The target is a DUF3168 domain-containing protein from Rothia.

Target sequence: MDSPIPYLLALCKTLGLPAYSAATTSLPEKYIFIQLASSIPLPNGPALLASDNSISISAIAPTRAEAEKTSRTLIEAIIEAHENATVHAGTSTALAEVVSFPVVLPSVEAARQKASYQCAFTMRLILAS

Starting minibinder: SKAEEYKDIFLKKLKKRLRVPLRKTGDYSIDVDDLTEDDIIKLAEKTDNPRLKKALRIYRYFKDEINQ

Structure prediction before any mutation:
Amino acid sequence: MDSPIPYLLALCKTLGLPAYSAATTSLPEKYIFIQLASSIPLPNGPALLASDNSISISAIAPTRAEAEKTSRTLIEAIIEAHENATVHAGTSTALAEVVSFPVVLPSVEAARQKASYQCAFTMRLILAS
Amino acid sequence: SKAEEYKDIFLKKLKKRLRVPLRKTGDYSIDVDDLTEDDIIKLAEKTDNPRLKKALRIYRYFKDEINQ
């Protein structure tokens, strides 16, 4: 099964970017959060051969500049992996598109006296090994 | 159409996968981008590569859907 979550987690690991797709009790100051928004099987025959996916990705960092840089680094790495047909978690992309440009949202946690920024974007990824 | 979009996406994936074997053999006289669609299919059929066969099955599915 060609899934975007294992693919992206593996790609982030090669970049040294801590990445998560589920809630955890301990998060570093800088990390990636990945959410699968939708997945469409292709084609719909007796075996699932590929998937067309919409994925929400957030880069979290202590500063706006770091969140923006992390998001840009990840986008560029996804596009490069697509262009080179790089395999992660047993699959590769047939399409990699930025659907929405990164948006930086300030987040201030007054109880911790730390600012944290989220730079979020969405990708369309078609996976086919 | 959606079927045309997927057909074109998987034709491009076939081309990308074929470039890898050609580079490994040192045969730079063939430019995959200059091959006809039929020639790409024939070359993919001749190559014993499961990832190519999977991409070819998906490509054919959407090409047949367009022709219906």

All structures and changes in binding described here are computed predictions, not measurements.

## Trial 1: I9L and K16Q

Q: In the binder's first helix, I9 rests against target A94, L95 and I126, while K16 hydrogen-bonds to the H82 backbone and touches E83 and A85. What do I9L and K16Q do?

A: The pair is expected to hurt, so the starting design remains the template, the best design so far. Q16 bonds to the target's H82 and E83 backbones, but L9 touches only L95. Poorer hydrophobic packing may outweigh the extra bond.

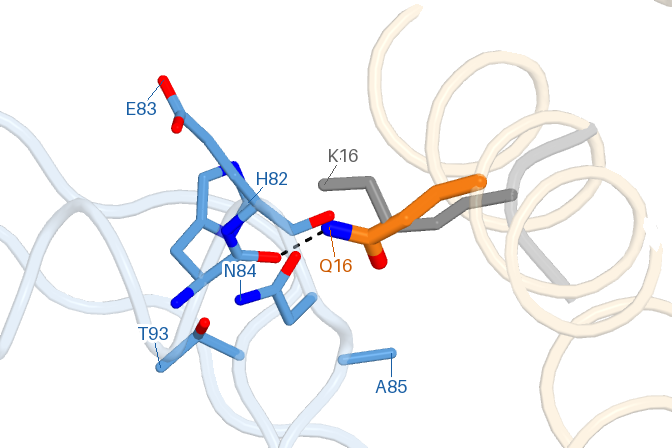
K16Q, with the old side chain gray, the new one orange, and target residues including H82, E83 and A85 blue. Throughout, dashed lines are the polar contacts of just the one model drawn; only those that persist from model to model count as bonds in the text.

## Trial 2: E5Y

Q: Binder E5, in helix 1, forms a salt bridge with target R124. How does E5Y fare?

A: This variant is expected to be a much weaker binder. It cannot be placed reliably on the target, possibly because neutral tyrosine removes an anchoring charge pair.

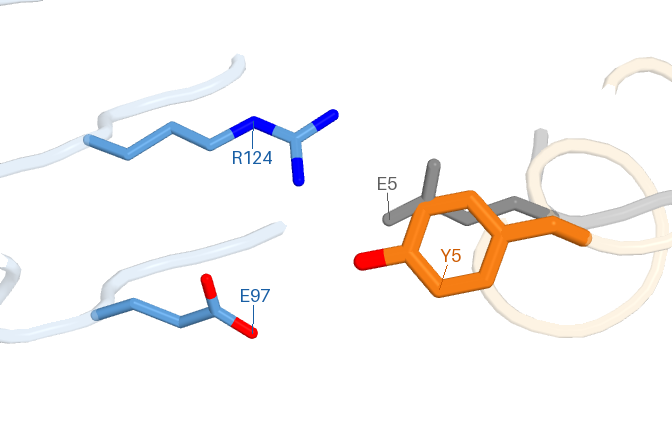
E5Y laid onto the template's pose, near target E97 and R124.

## Trial 3: R51M

Q: In the binder's third helix, R51 lies against target V87 and S129. What follows from R51M?

A: The mutation is expected to hurt. Methionine keeps S129 but loses V87, suggesting that arginine's reach suits this spot.

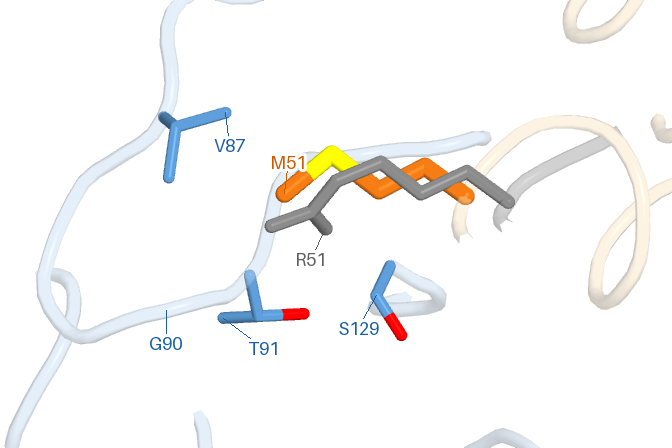
R51M beside target V87, G90, T91 and S129.

## Trial 4: K7Y and K16L

Q: In binder helix 1, K7 has no lasting target contact, while K16 meets target H82, E83 and A85. What happens with K7Y and K16L?

A: The result is expected to be a stronger binder and becomes the template. L16 gives up the backbone hydrogen bond but nestles against target H82 and E83; Y7 finds no steady partner. Nearby, binder V20 now touches target N84, and binder R23 bonds to the E83 backbone. Leucine may seat this stretch of helix better, though neither mutation is tested alone.

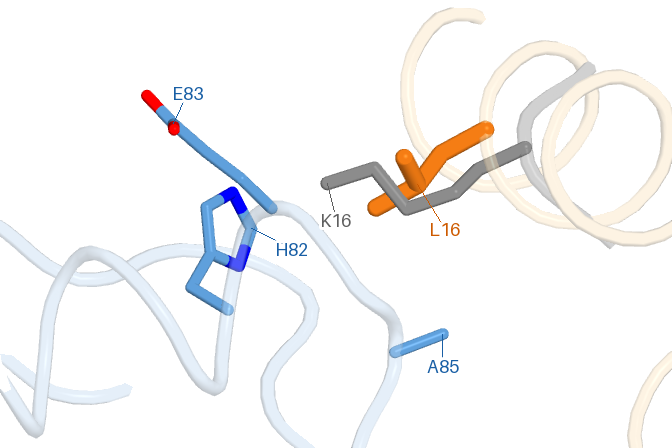
K16L beside target H82, E83 and A85.

## Trial 5: R57Q

Q: Binder R57, in helix 3, only grazes target N44. What does R57Q change?

A: It is expected to hurt badly, and no dependable binding pose emerges. The mutation removes a positive charge, but so slight a contact does not explain the loss.

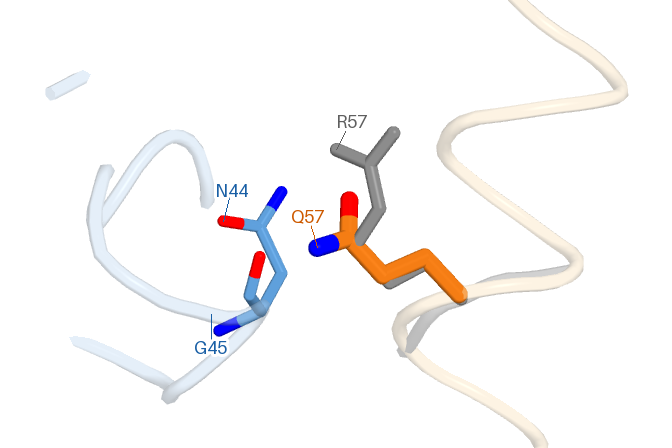
R57Q laid onto the template's pose, near target N44 and G45.

## Trial 6: K13V and F62P

Q: Binder K13, in helix 1, hydrogen-bonds to target S92 and the T93 backbone and touches A94. Binder F62, in helix 3, leans on target P43. How do K13V and F62P fare?

A: Together they are expected to make a far weaker binder, with no reliable placement. Valine cannot form lysine's side-chain bonds, and proline tends to break helices; either could be responsible.

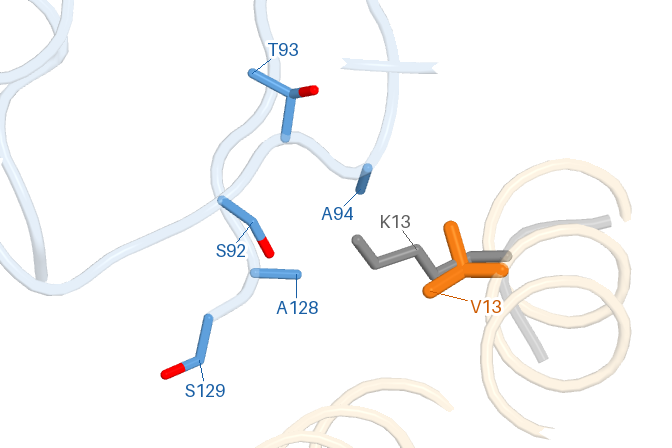
K13V with target S92, T93 and A94.

## Trial 7: R23F and R57S

Q: Binder R23, in helix 1, bonds to the target's E83 backbone, and binder R57 brushes N44. What comes of R23F with R57S?

A: This combination is expected to hurt. Neither new residue holds a target contact, although binder Y61 picks up target N44. Phenylalanine cannot replace arginine's hydrogen bond, which may matter, but R57S could also contribute.

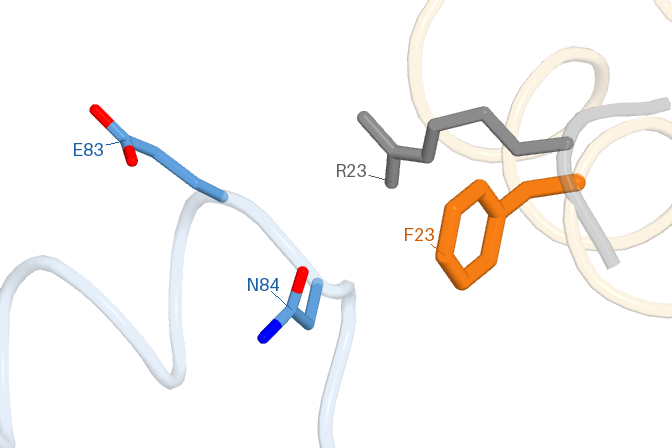
R23F near target E83 and N84.

## Trial 8: E5W

Q: Binder E5 still pairs with target R124. What is the effect of E5W?

A: A much weaker binder is expected. Tryptophan lies against target L95, R124 and I126, but the salt bridge is gone. Taken with E5Y, this suggests that negative charge is worth more here than aromatic surface.

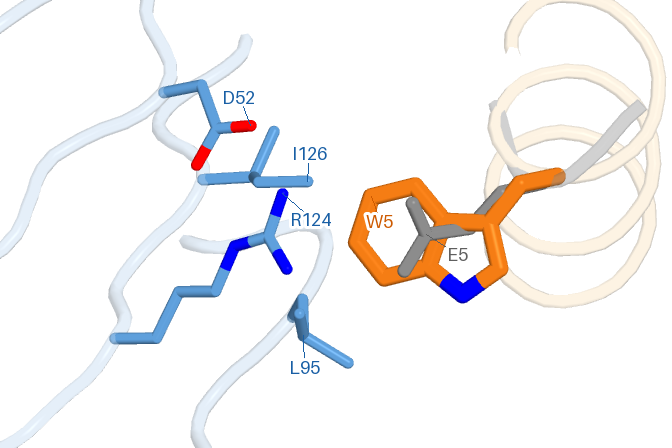
E5W among target D52, L95, R124 and I126.

## Trial 9: K13H

Q: Binder K13 bonds to target S92 and the T93 backbone and rests on T93 and A94. How does K13H compare?

A: It is expected to help, and H13 joins Y7 and L16 in the template. Histidine keeps only the A94 contact. Elsewhere, binder R17 shifts its backbone bond from target S129 to A128, binder K54 bonds to S129, and binder R57 reaches L49, while some helix 1 packing is lost. The compact ring may let these other residues settle more favorably.

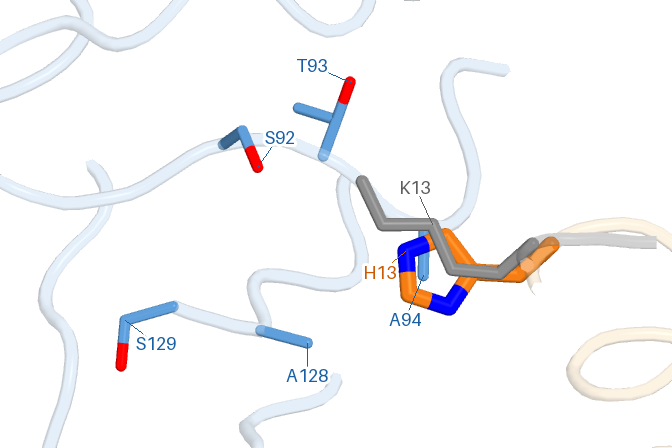
K13H with target S92, T93, A94, A128 and S129.

## Trial 10: V20R and K54N

Q: Binder V20, in helix 1, touches target N84. Binder K54, in helix 3, lies along target L49, bonding to its backbone and to S129. What do V20R and K54N bring?

A: The variant is expected to be a weaker binder. R20 bonds to the target's A85 backbone and N54 to the S129 backbone, but N54 misses L49, and binder R17 and R23 lose their backbone bonds. The new bonds apparently do not repay these losses.

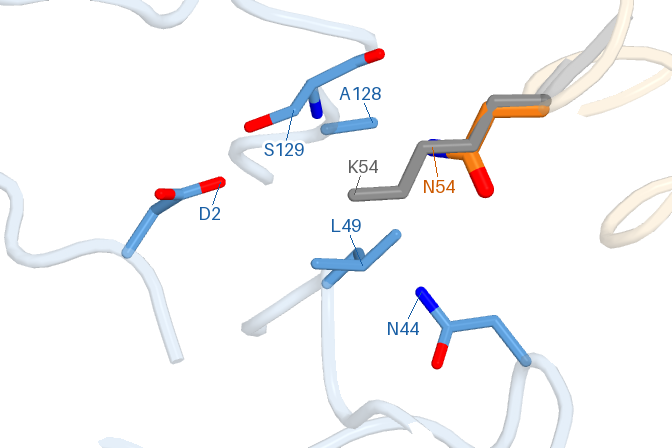
K54N near target D2, L49 and S129.

## Trial 11: V20R and R57M

Q: Binder V20 sits against target N84, and binder R57 now against L49. What if V20R is paired with R57M?

A: These mutations are expected to hurt greatly. M57 retains target L49, but R20 has no steady partner, and binder R17 and R23 again lose their backbone bonds. Helix 1 may be unsettled, though this trial cannot separate the two effects.

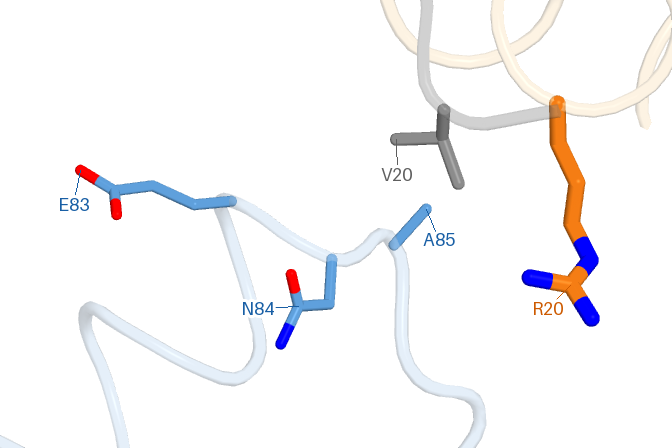
V20R near target E83, N84 and A85.

## Trial 12: R57M

Q: With binder R57 resting on target L49, what does R57M do alone?

A: It too is expected to give a far weaker binder. Methionine still touches L49, yet binder V20, R23 and Y61 lose contacts. Every variant replacing R57 fares worse, so its charge may matter, although the local contacts do not show why.

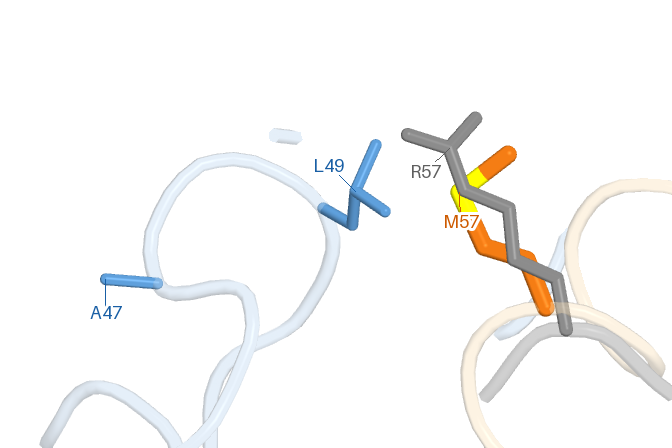
R57M beside target A47 and L49.

## Trial 13: V20R and E65K

Q: Binder V20 contacts target N84, whereas binder E65, in helix 3, has no regular partner. How does V20R fare with E65K?

A: The pair is expected to hurt severely. R20 only skims target N84 and A85, K65 stays unengaged, and the backbone bonds from binder R17 and R23 vanish. That recurring loss points toward V20R, without clearing the charge reversal.

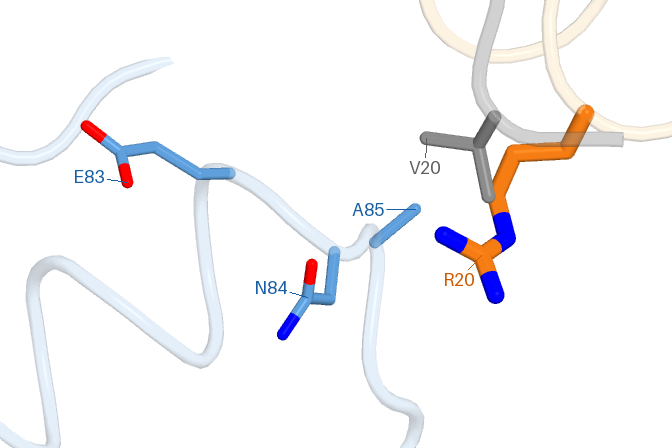
V20R with target E83, N84 and A85.

## Trial 14: V20R

Q: What happens when V20R alone replaces the binder valine lying against target N84?

A: This design is expected to be a much weaker binder. R20 bonds to the N84 backbone, but binder R17 and R23 lose their bonds to target A128 and E83, as in every V20R variant. A long, charged side chain probably fits poorly here. Why the penalty is milder alongside K54N is unclear.

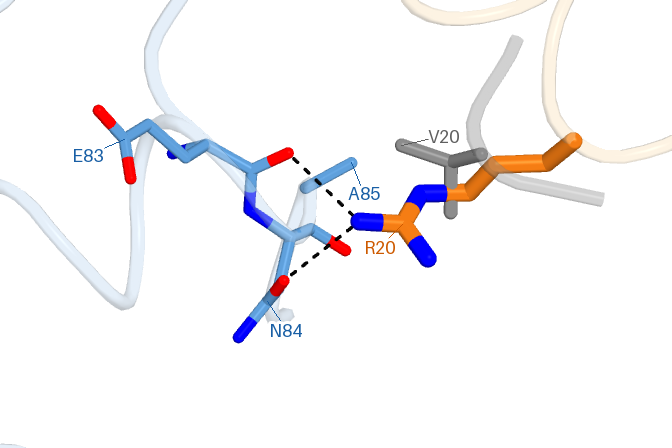
V20R beside target E83, N84 and A85.

## Trial 15: H13W

Q: Binder H13 rests on target A94. What does H13W do?

A: The mutation is expected to hurt considerably. Tryptophan touches both A94 and A128, while binder R17 loses its bond to the A128 backbone. The larger ring may crowd a site that accommodates histidine or flexible lysine.

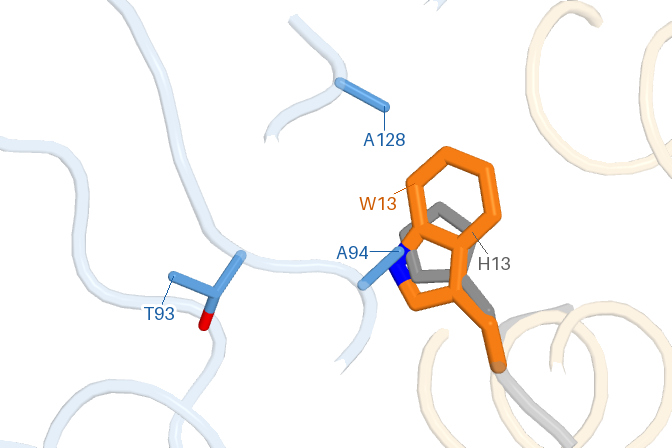
H13W with target T93, A94 and A128.

## Trial 16: R17I

Q: Binder R17, in helix 1, hydrogen-bonds to target S92 and the A128 backbone. How does R17I fare?

A: A weaker binder is expected. I17 makes no lasting contact, and binder V20 and R23 lose their contacts with target N84 and E83. The position probably needs arginine's length and hydrogen-bond donors.

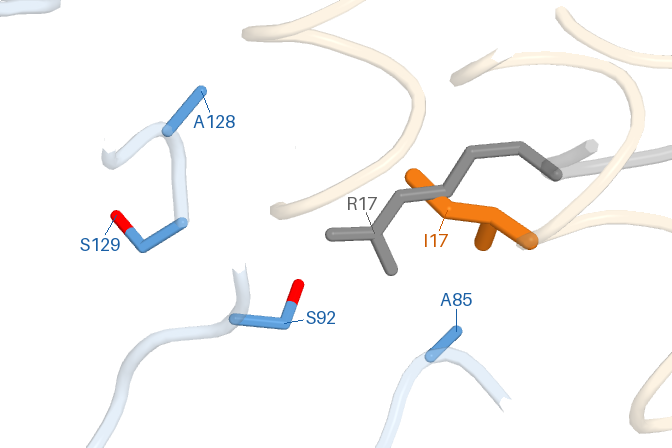
R17I near target A85, S92, A128 and S129.

## What this target wants

The best design is the template from trial 9, carrying K7Y, K13H and K16L. It is expected to be a much stronger binder than the start, and its interface is predicted with confidence.

Final sequence: SKAEEYYDIFLKHLKLRLRVPLRKTGDYSIDVDDLTEDDIIKLAEKTDNPRLKKALRIYRYFKDEINQ

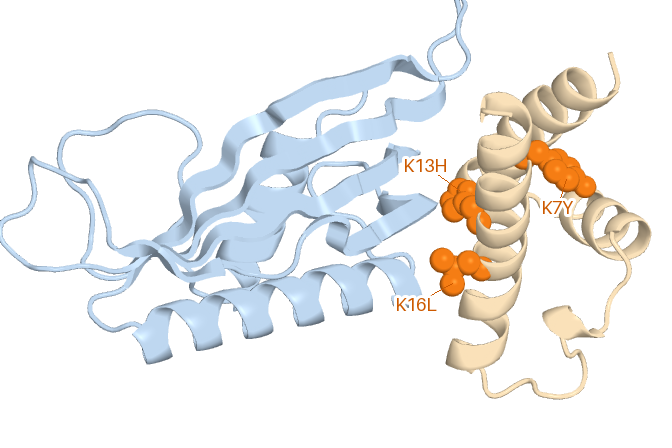
The final complex, with the target pale blue, the binder pale orange and the mutated side chains as orange spheres.

On binder helix 1, the predictions favor an acidic E5 opposite target R124, with aromatic and aliphatic Y6, I9 and F10 covering target L42, A94, L95 and I126. They favor modest side chains further along: H13 on target A94, L16 (tested only with Y7) on H82 and E83, and V20 on N84. Binder R17 and R23 supply long hydrogen-bond donors to the target backbone.

On helix 3, they favor long, basic R51, K54 and R57 around target V87, S129 and L49, with binder I58 also on L49 and aromatic Y61 and F62 on target P43. They argue against aromatics at binder position 5, tryptophan at 13, arginine at 20, and trading the interface arginines for neutral residues, even where the contact looks minor.